# Antibody variants against a bacterial nucleotidyltransferase domain protein

The target was a bacterial polymerase beta nucleotidyltransferase domain-containing protein.

Target sequence: MSIEDDLTQTVLAAYPDTQAIYLFGSWGTEDEWPTSDLDMAVLLPPKQAKDVNFWAWMDLAMRLEAIIHKKVDLLNVRQVSTVFQKEVIMADRRIYTGNEYAADEFEMLTLSFYQKLNQERAEILADGLQSGRFYL

Starting antibody Fv, with each chain numbered sequentially: VH: EVQLVQSGAEVKKPGASVKVSCKASGYDIRYYIMHWVRQAPGQGLEWIGGIYPGRGTTVYRRKFQGRVTMTADTSTSTVYMELSSLRSEDTAVYYCARQESVNTRLVWGQGTLVTVSS VL: DVQVTQSPSSLSASVGDRVTITCRSSQSALYGDGRNYFSWYLHKPGKAPQLLIYEASTRASGVPDRFSGSGSGTDFTLTISSLQPEDFATYYCMQAGYEYITFGQGTKVEIK

Structure prediction before any mutation:
């Protein structure tokens, strides 16, 4: 059983309805150092994600640390900023899929919202250049 | 197999500090939350706070913030709770309690009586 | 802060009696994962508290069938179907919420 399988089974024991699990950051890549943290994101159903018990979440993080023997940065990924969500998705390291439709939907909506933010910024800059006004 | 053995009873004067120890065996303390709970005479159980020994992170109930310090020594498998500026109402039995799982099941030490009297 | 109100504060009962203890939490102990972070402990003087029920209704290992827990959200009940001599103790409910752990005030069960 791989280390990723152990990590996955540990998350599922705590949150059996987990829709996806992602790795991000340097762990498991060419850039990994012996002291690198494990960066892990858990995609829970939307209603469940909004109402996570603090003590249960912290216990899960420590269970994962016991497996990997490194600090685990554990993200409740539905509840973080769109920019951070985009970074998790762009790492392209979904190690578990519990609900393919939900995971694909989350990723599509996150990227679409991020592109919409970028488009709005481009429109603001274009208006500023066209009008000759810049606010500092 | 899992045991939590606490330090012995203490008698203190008002204004002093007390440091209670909780020595754990049968597991690795780095990976389990340790809680501290007290019971004053004639009163119920009162949660004081908790420590994440592997990280050293602490959460204290607001009532105790500024007077309590929780620490851990992973090399001796021992967790400590220090309470300063003692008052007579701090007279209580103090328990350490290990969190066993995500559902917050607690496994308790035997308790330490701290008596604060002038 | 979460408040947990436990009742009664004390009761007198005989061996064989059915005993019911209730707790009400000011915040729901039912979280998005479908779990109630709510438990019951038995406490005797000079001994450590002993877990009876966790997740509102699950008996801890080694706890006799006469102990049962029920309820969800804000209202919880511990029932002892037939009180035994070793059951004379103080009982506490506990919620493990967002920031803090909170105990009820306790229920002392005394021999009549």
């Amino acid at each position: 059983m791989s280390i990723e399988d152990d990590l996955t089974q540990t998350v599922l024991a705590a949150y059996p309805d987990t829709q996806a699990i992602y790795l991000f950051g340097s762990w498991g890549t060419e850039d990994e150092w012996p002291t690198s943290d494990l960066d892990m994101a858990v995609l829970l159903p939307p209603k469940q994600a909004k109402d996570v018990n603090f003590w249960a979440w912290m216990d899960l993080a420590m269970r994962l640390e016991a497996i990997i023997h490194k600090k685990v940065d554990l993200l409740n990924v539905r509840q973080v900023s769109t920019v951070f969500q985009k970074e998790v998705i762009m790492a392209d390291r979904r190690i578990y899929t519990g609900n393919e439709y939900a995971a694909d939907e989350f990723e599509m909506l996150t990227l679409s919202f991020y592109q919409k933010l970028n488009q709005e910024r481009a429109e603001i800059l274009a208006d500023g250049l066209q009008s000759g006004r810049f606010y500092l | 197999e899992v045991q939590l053995v606490q330090s012995g009873a203490e008698v203190k004067k008002p204004g002093a500090s007390v440091k209670v120890s909780c020595k754990a065996s049968g597991y690795d303390i780095r990976y389990y939350i340790m809680h501290w709970v007290r019971q004053a005479p004639g009163q119920g159980l009162e949660w004081i706070g908790g420590i994440y020994p592997g990280r050293g992170t602490t959460v204290y109930r607001r009532k105790f913030q500024g007077r309590v310090t929780m620490t851990a020594d992973t090399s001796t498998s021992t967790v400590y709770m220090e309470l300063s500026s003692l008052r007579s109402e701090d007279t209580a039995v103090y328990y350490c309690a290990r969190q066993e799982s995500v559902n917050t099941r607690l496994v308790w030490g035997q308790g330490t009586l701290v008596t604060v009297s002038s | 802060d979460v408040q947990v109100t436990q009742s009664p504060s004390s009761l007198s009962a005989s061996v064989g009696d059915r005993v019911t203890i209730t707790c009400r939490s000011s915040q729901s102990a039912l979280y998005g994962d479908g779990r109630n972070y709510f438990s019951w402990y038995l406490h005797k003087p000079g001994k450590a508290p002993q877990l009876l029920i966790y997740e509102a209704s699950t008996r801890a290992s080694g706890v006799p069938d006469r102990f049962s827990g029920s309820g969800s959200g804000t209202d919880f009940t511990l029932t002892i179907s037939s009180l035994q001599p070793e059951d004379f103790a103080t009982y506490y409910c506990m919620q493990a919420g967002y920031e803090y752990i909170t105990f009820g005030q306790g229920t002392k069960v005394e021999i009549k």

All structures and binding effects described here were computed, and none was measured.

Trial 1. Light Y37→N was expected to reduce affinity sharply, so the starting sequence remained the working design. In CDR-L1, the tyrosine had rested against target N53 and A56, whereas the shorter asparagine only grazed N53. Backbone hydrogen bonds from CDR-L3 also rearranged, suggesting that the ring both filled space and helped position the neighboring loop.

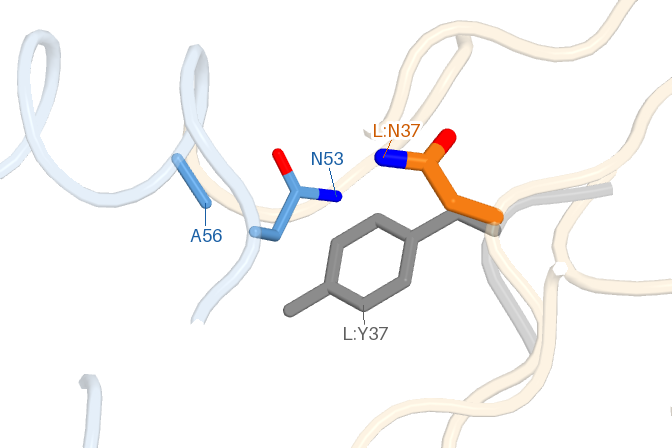
Light Y37→N beside target N53 and A56, with the old side chain gray, the new one orange and target residues blue. These views use one predicted model apiece and draw its polar contacts as dashes; a bond that most other predictions lack is treated as absent in the text.

Trial 2. Light Y100→T, in CDR-L3, was expected to enhance affinity and entered the working design. The tyrosine had made only glancing contact with target W55, but the threonine hydrogen-bonded to it through the backbone. Removing the bulky ring may have let the loop settle closer.

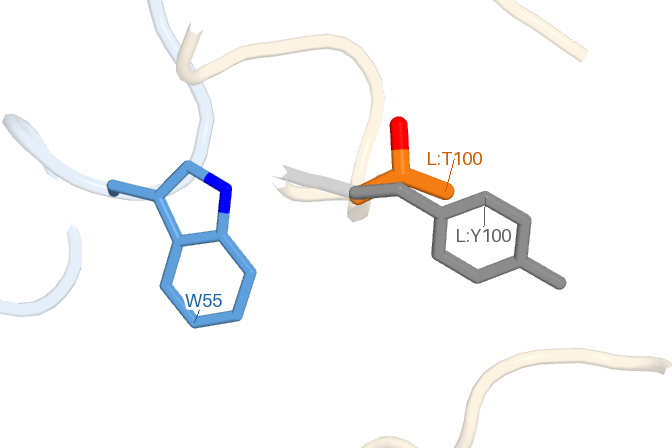
Light Y100→T next to target W55.

Trial 3. Heavy S101→G, in CDR-H3, brought an expected gain in affinity and was kept. Both residues merely brushed target D59, and heavy V59 lost its contact with target W55. The contacts did not explain the improvement.

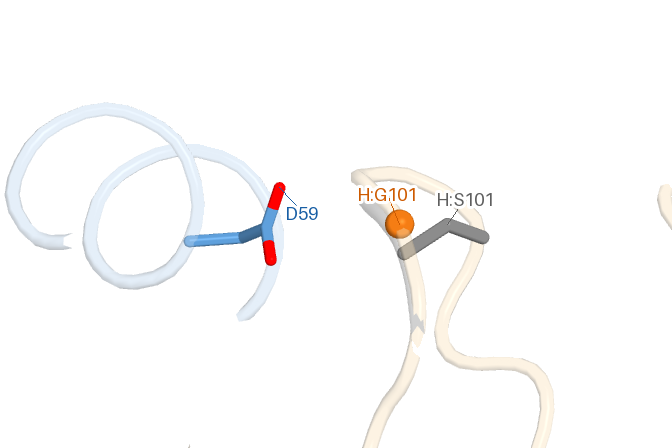
Heavy S101→G near target D59.

Trial 4. Heavy Y31→T and Y52→P, combined with light Y31→R and G97→A, left expected affinity about the same and were not adopted. The light-chain arginine formed a salt bridge with target D51, while the heavy-chain proline exchanged contact with target F54 for M62. Hydrogen bonds were lost from heavy Y32 to target R63, and from light positions 97 and 100 to target W55. Gains and losses may have canceled.

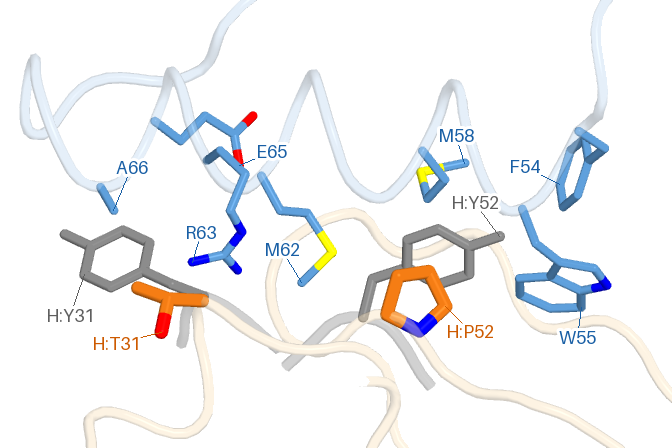
Heavy Y31→T and Y52→P with target F54, M58, M62, R63 and their neighbors.

Trial 5. With light F38→L, affinity was expected to hold steady, and the working design kept its phenylalanine. Neither side chain at this CDR-L1 position made lasting contact with the target. Heavy V59 regained contact with target W55, to no apparent benefit.

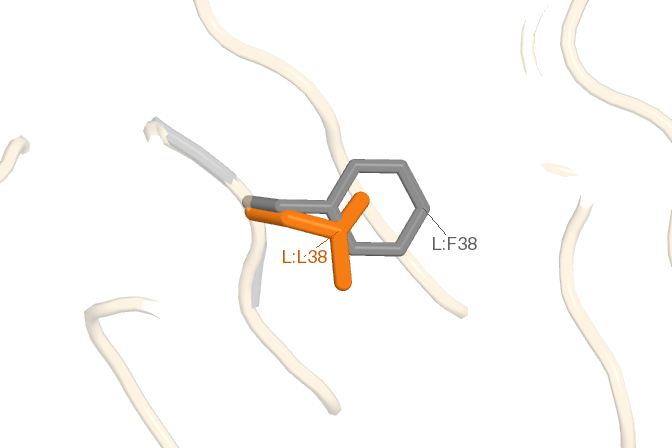
Light F38→L, with no target residue close enough to show.

Trial 6. Heavy Y52→N, T58→A and T104→V, together with light D33→E, were expected to enhance affinity, and all four were carried forward. In CDR-H2, the asparagine lay against target M62, where the tyrosine had covered target F54 and M58, and heavy I33 picked up contact with M58. Heavy position 58 stayed off the target, heavy 104 still skimmed target W55, and light 33 still met target Y15. Repacking around the target methionines may have helped, but no substitution could be credited alone.

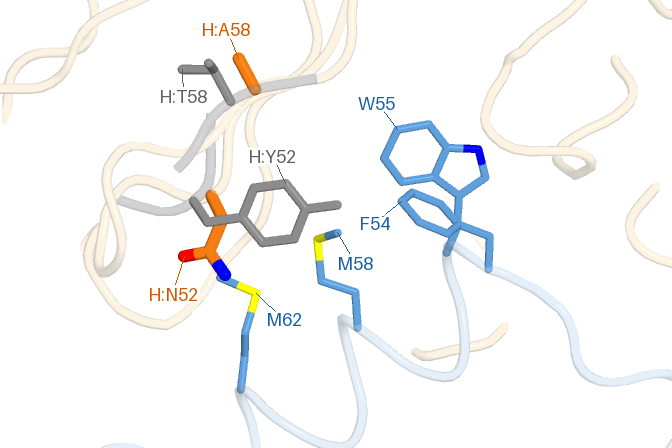
Heavy Y52→N and T58→A with target F54, W55, M58 and M62.

Trial 7. Heavy Y31→E, Y32→F and I33→L, plus light I101→L, were expected to reduce affinity and were dropped. Lacking a hydroxyl, heavy F32 could not keep the hydrogen bond to target R63. Heavy E31 gave up contact with target E65, an unfavorable partner for another acid. Both leucines preserved the isoleucines' contacts, so the lost tyrosines seemed the likelier cause, though neither was tested alone.

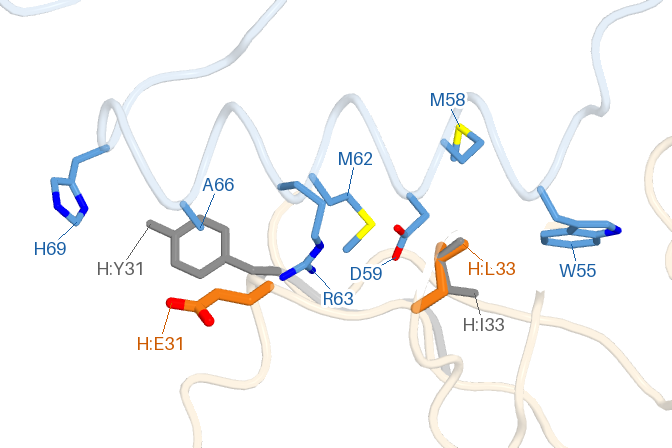
Heavy I33→L and Y31→E with target residues including W55, M58, M62, R63 and A66.

Trial 8. Heavy V104→W lowered expected affinity, so valine stayed. The tryptophan made fuller contact with target W55, but its CDR-H3 neighbors lost hydrogen bonds: heavy Q99 to the backbone of target W55, and the heavy V102 backbone to target D59. The large ring probably gained its packing at the cost of the loop's polar fit.

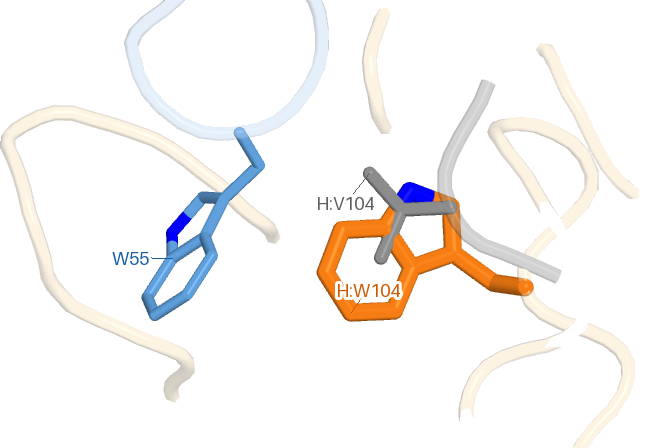
Heavy V104→W beside target W55.

Trial 9. Light T100→V made no appreciable difference to expected affinity, and threonine was retained. Valine, similar in shape but without a hydroxyl, kept the backbone hydrogen bond to target W55. This suggested that the gain in trial 2 owed more to a compact side chain than to threonine's polarity.

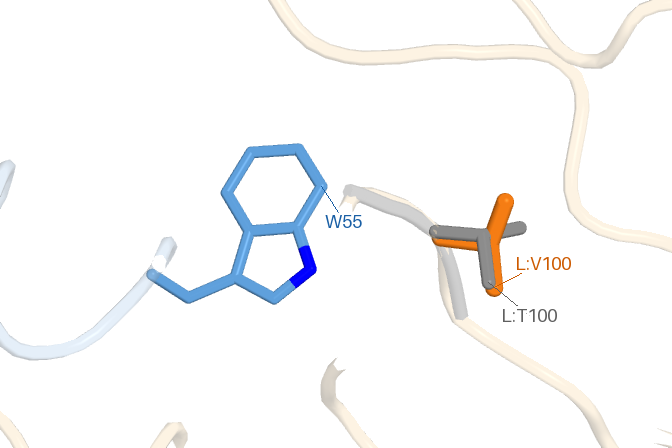
Light T100→V beside target W55.

Trial 10. Heavy Y31→S and V59→T, with light Y37→N and E99→R, were expected to reduce affinity greatly and were discarded. The antibody could not be placed reliably on the target, so its new contacts were unknown. The original residues had touched target N53, F54, A56, R63, E65 and A66. Light Y37→N was a plausible contributor, having fared badly alone in trial 1.

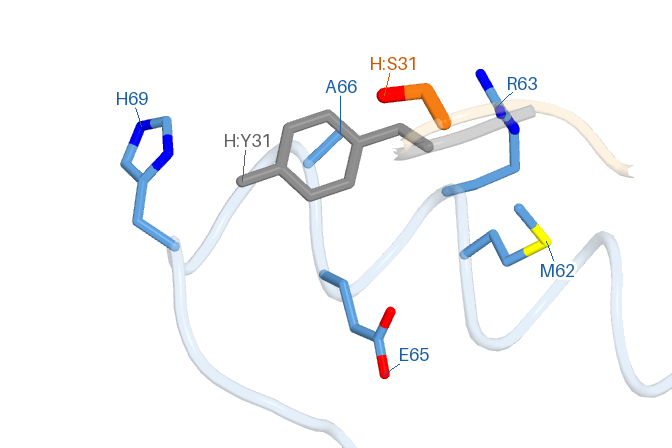
Heavy Y31→S with target M62, R63, E65, A66 and H69.

Trial 11. Combining heavy Y31→L, N52→V and G101→K with light E99→L caused a steep fall in expected affinity, and the working design stood. Heavy L31 still reached target A66 but lost the backbone hydrogen bond to R63 and the contact with E65. Heavy Y32 stopped leaning on target R63, and light T100 lost its bond to target W55. The lysine brushed target D59 and R63 without forming a salt bridge, so it may have disturbed this patch while offering little in return.

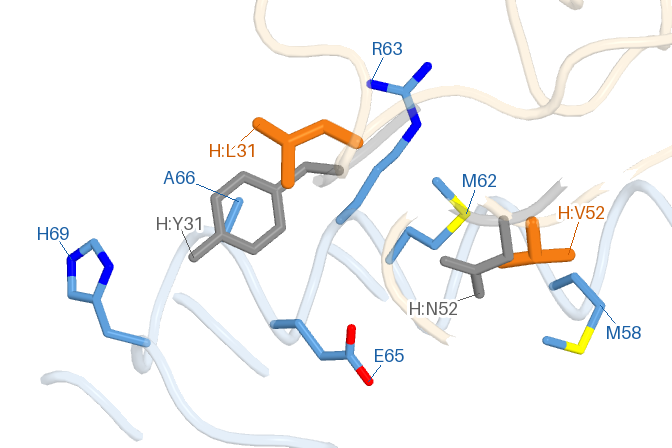
Heavy Y31→L and N52→V with target M58, M62, R63, E65, A66 and H69.

Trial 12. Light A96→M, in CDR-L3, was expected to reduce affinity and was not kept. The methionine reached target W55, but the backbone hydrogen bond that alanine had made to target N53 disappeared. As in trial 8, added bulk near W55 seemed a poor exchange for hydrogen bonding.

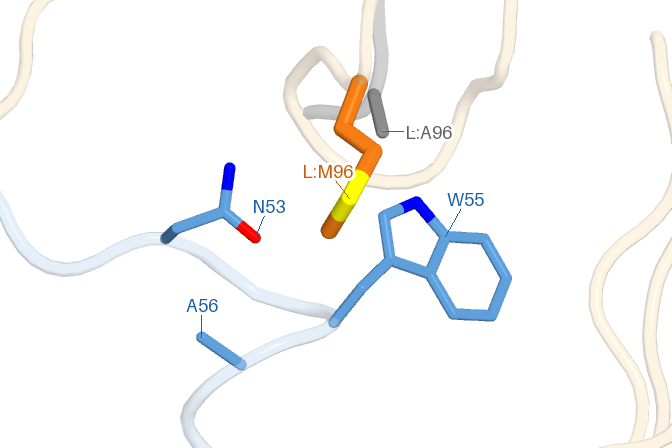
Light A96→M with target N53, W55 and A56.

Trial 13. After heavy G101→H, expected affinity was essentially unchanged, so glycine remained. The histidine hydrogen-bonded to target D59 and lay against both D59 and R63, engaging the helix far more than glycine had. Those contacts brought no net benefit, but the tolerance for histidine argued against small size alone as the explanation for trial 3.

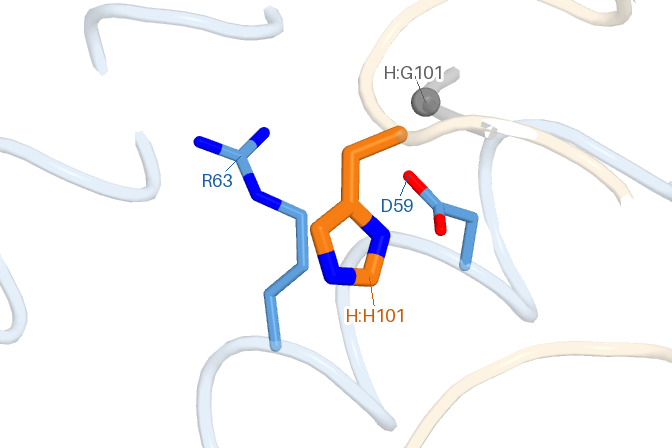
Heavy G101→H with target D59 and R63.

Trial 14. Heavy V102→Y was expected to leave affinity much as it was and was not adopted. The tyrosine extended to target A13 and A14, hydrogen-bonding to the A13 backbone. It kept the contact with target A56 and the backbone bond to target D59, but gave up valine's packing against D59, which may have offset the longer reach.

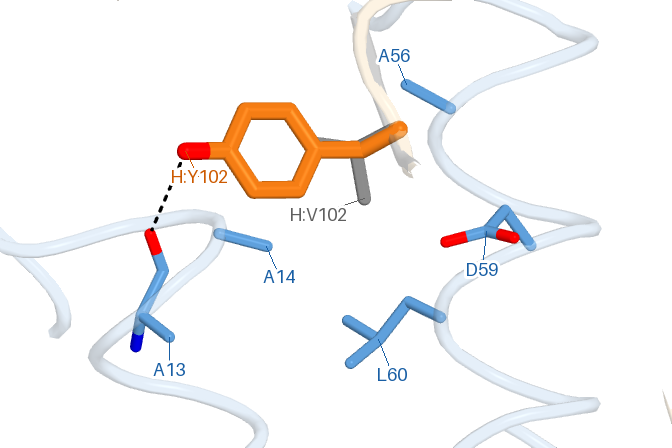
Heavy V102→Y with target A13, A14, A56, D59 and L60.

Trial 15. Heavy I33→P, alongside light Y31→F, G32→S and T100→P, was roughly neutral for expected affinity, and none was carried forward. Heavy P33 and light F31 preserved their predecessors' contacts. Light S32 added contact with target K47 and Q48 and a side-chain hydrogen bond to target D51, though it lost the backbone-to-backbone one. Light P100 let go of target W55, and light E33 came near the like-charged target D51, possibly canceling any gain.

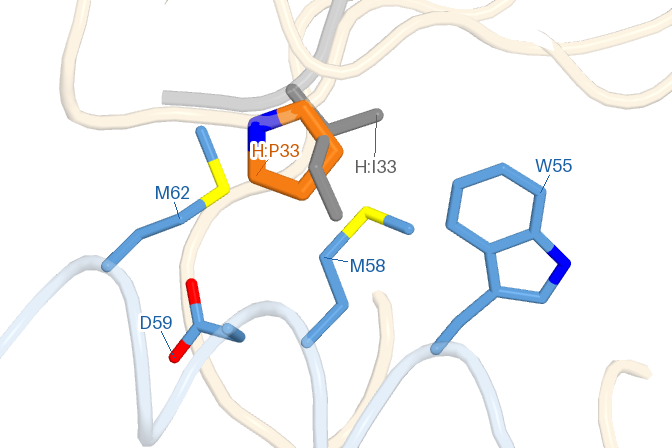
Heavy I33→P with target W55, M58, D59 and M62.

Trial 16. Heavy Y31→L, V59→M and G101→K, plus light G32→Q, were expected to reduce affinity substantially and were set aside. The methionine added contact with target W55, and the glutamine with target K47 and Q48. However, heavy L31 again lost its hold on target R63 and E65, and heavy Y32 its packing against R63. Trial 11 shared both these losses and the heavy L31 and K101 pair, which implicated that pair without separating its members.

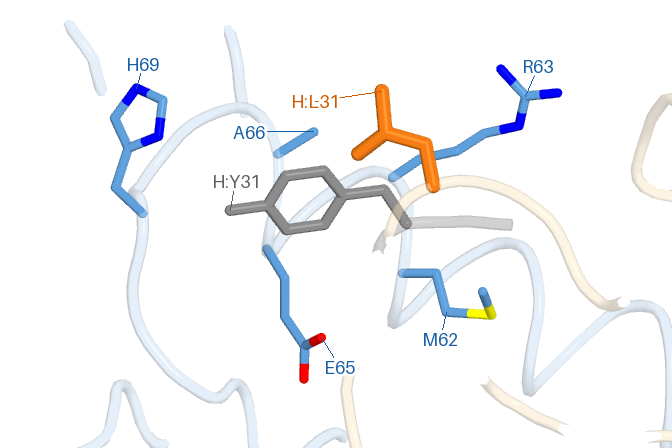
Heavy Y31→L with target M62, R63, E65, A66 and H69.

Trial 17. With heavy R30→I, Y32→L and I33→L and light I101→R, expected affinity dropped markedly, and the working design was retained. Heavy L32 lost the tyrosine's packing and hydrogen bond with target R63, and the heavy Y31 backbone lost its bond to R63 too. Light R101 only skimmed target W55, where isoleucine had supplied a nonpolar surface. Either disruption could have contributed.

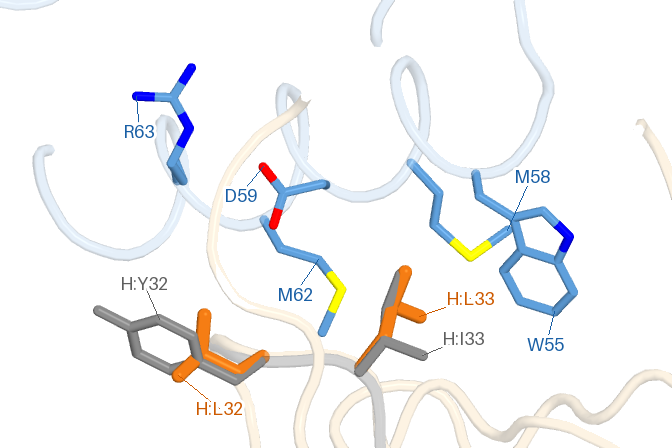
Heavy I33→L and Y32→L with target W55, M58, D59, M62 and R63.

The best design overall was the one from trial 6, carrying heavy Y52→N, T58→A, S101→G and T104→V and light D33→E and Y100→T. Together these were expected to enhance affinity greatly over the start, and the interface was predicted with confidence.

Final design: VH: EVQLVQSGAEVKKPGASVKVSCKASGYDIRYYIMHWVRQAPGQGLEWIGGINPGRGTAVYRRKFQGRVTMTADTSTSTVYMELSSLRSEDTAVYYCARQEGVNVRLVWGQGTLVTVSS VL: DVQVTQSPSSLSASVGDRVTITCRSSQSALYGEGRNYFSWYLHKPGKAPQLLIYEASTRASGVPDRFSGSGSGTDFTLTISSLQPEDFATYYCMQAGYETITFGQGTKVEIK

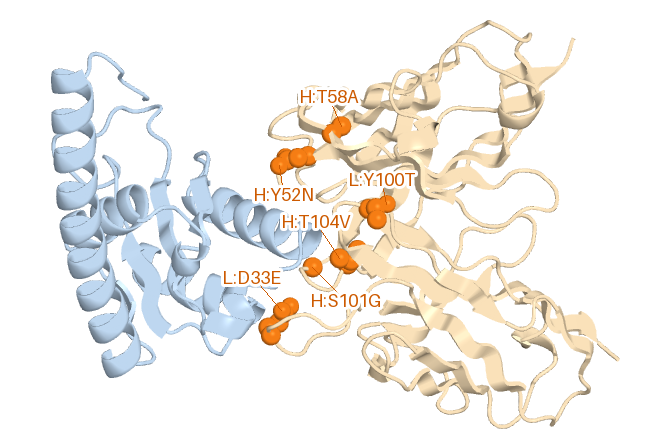
The final complex, with the target pale blue, the antibody pale orange and side chains that differ from the start as orange spheres.

The predictions favored a binder that surrounded target F54, W55, M58 and M62 with close-fitting, largely nonpolar surfaces, supplied by heavy I33, H35, W47 and V59 and light I101. Around this patch they preferred modest side chains that left hydrogen bonds intact: alanine at light 96, threonine or valine at light 100, and valine over tryptophan at heavy 104. Glycine or histidine suited heavy 101, and valine or tyrosine suited heavy 102, whose backbone bonded to target D59.

At the edges, the predictions favored tyrosine at light 37, against target N53 and A56. Tyrosines at heavy 31 and 32 also appeared useful around target R63, although that evidence came only from combined substitutions, one set of which tolerated threonine at heavy 31. The best design also kept light Y31 and G32 against target D51, and salt bridges from heavy R55, which was never varied, to target E65 and D73. The changes to avoid were asparagine at light 37, bulk near target W55 that displaced hydrogen bonds and, less certainly, lysine at heavy 101 or arginine at light 101. Extra contacts alone were no assurance of higher predicted affinity.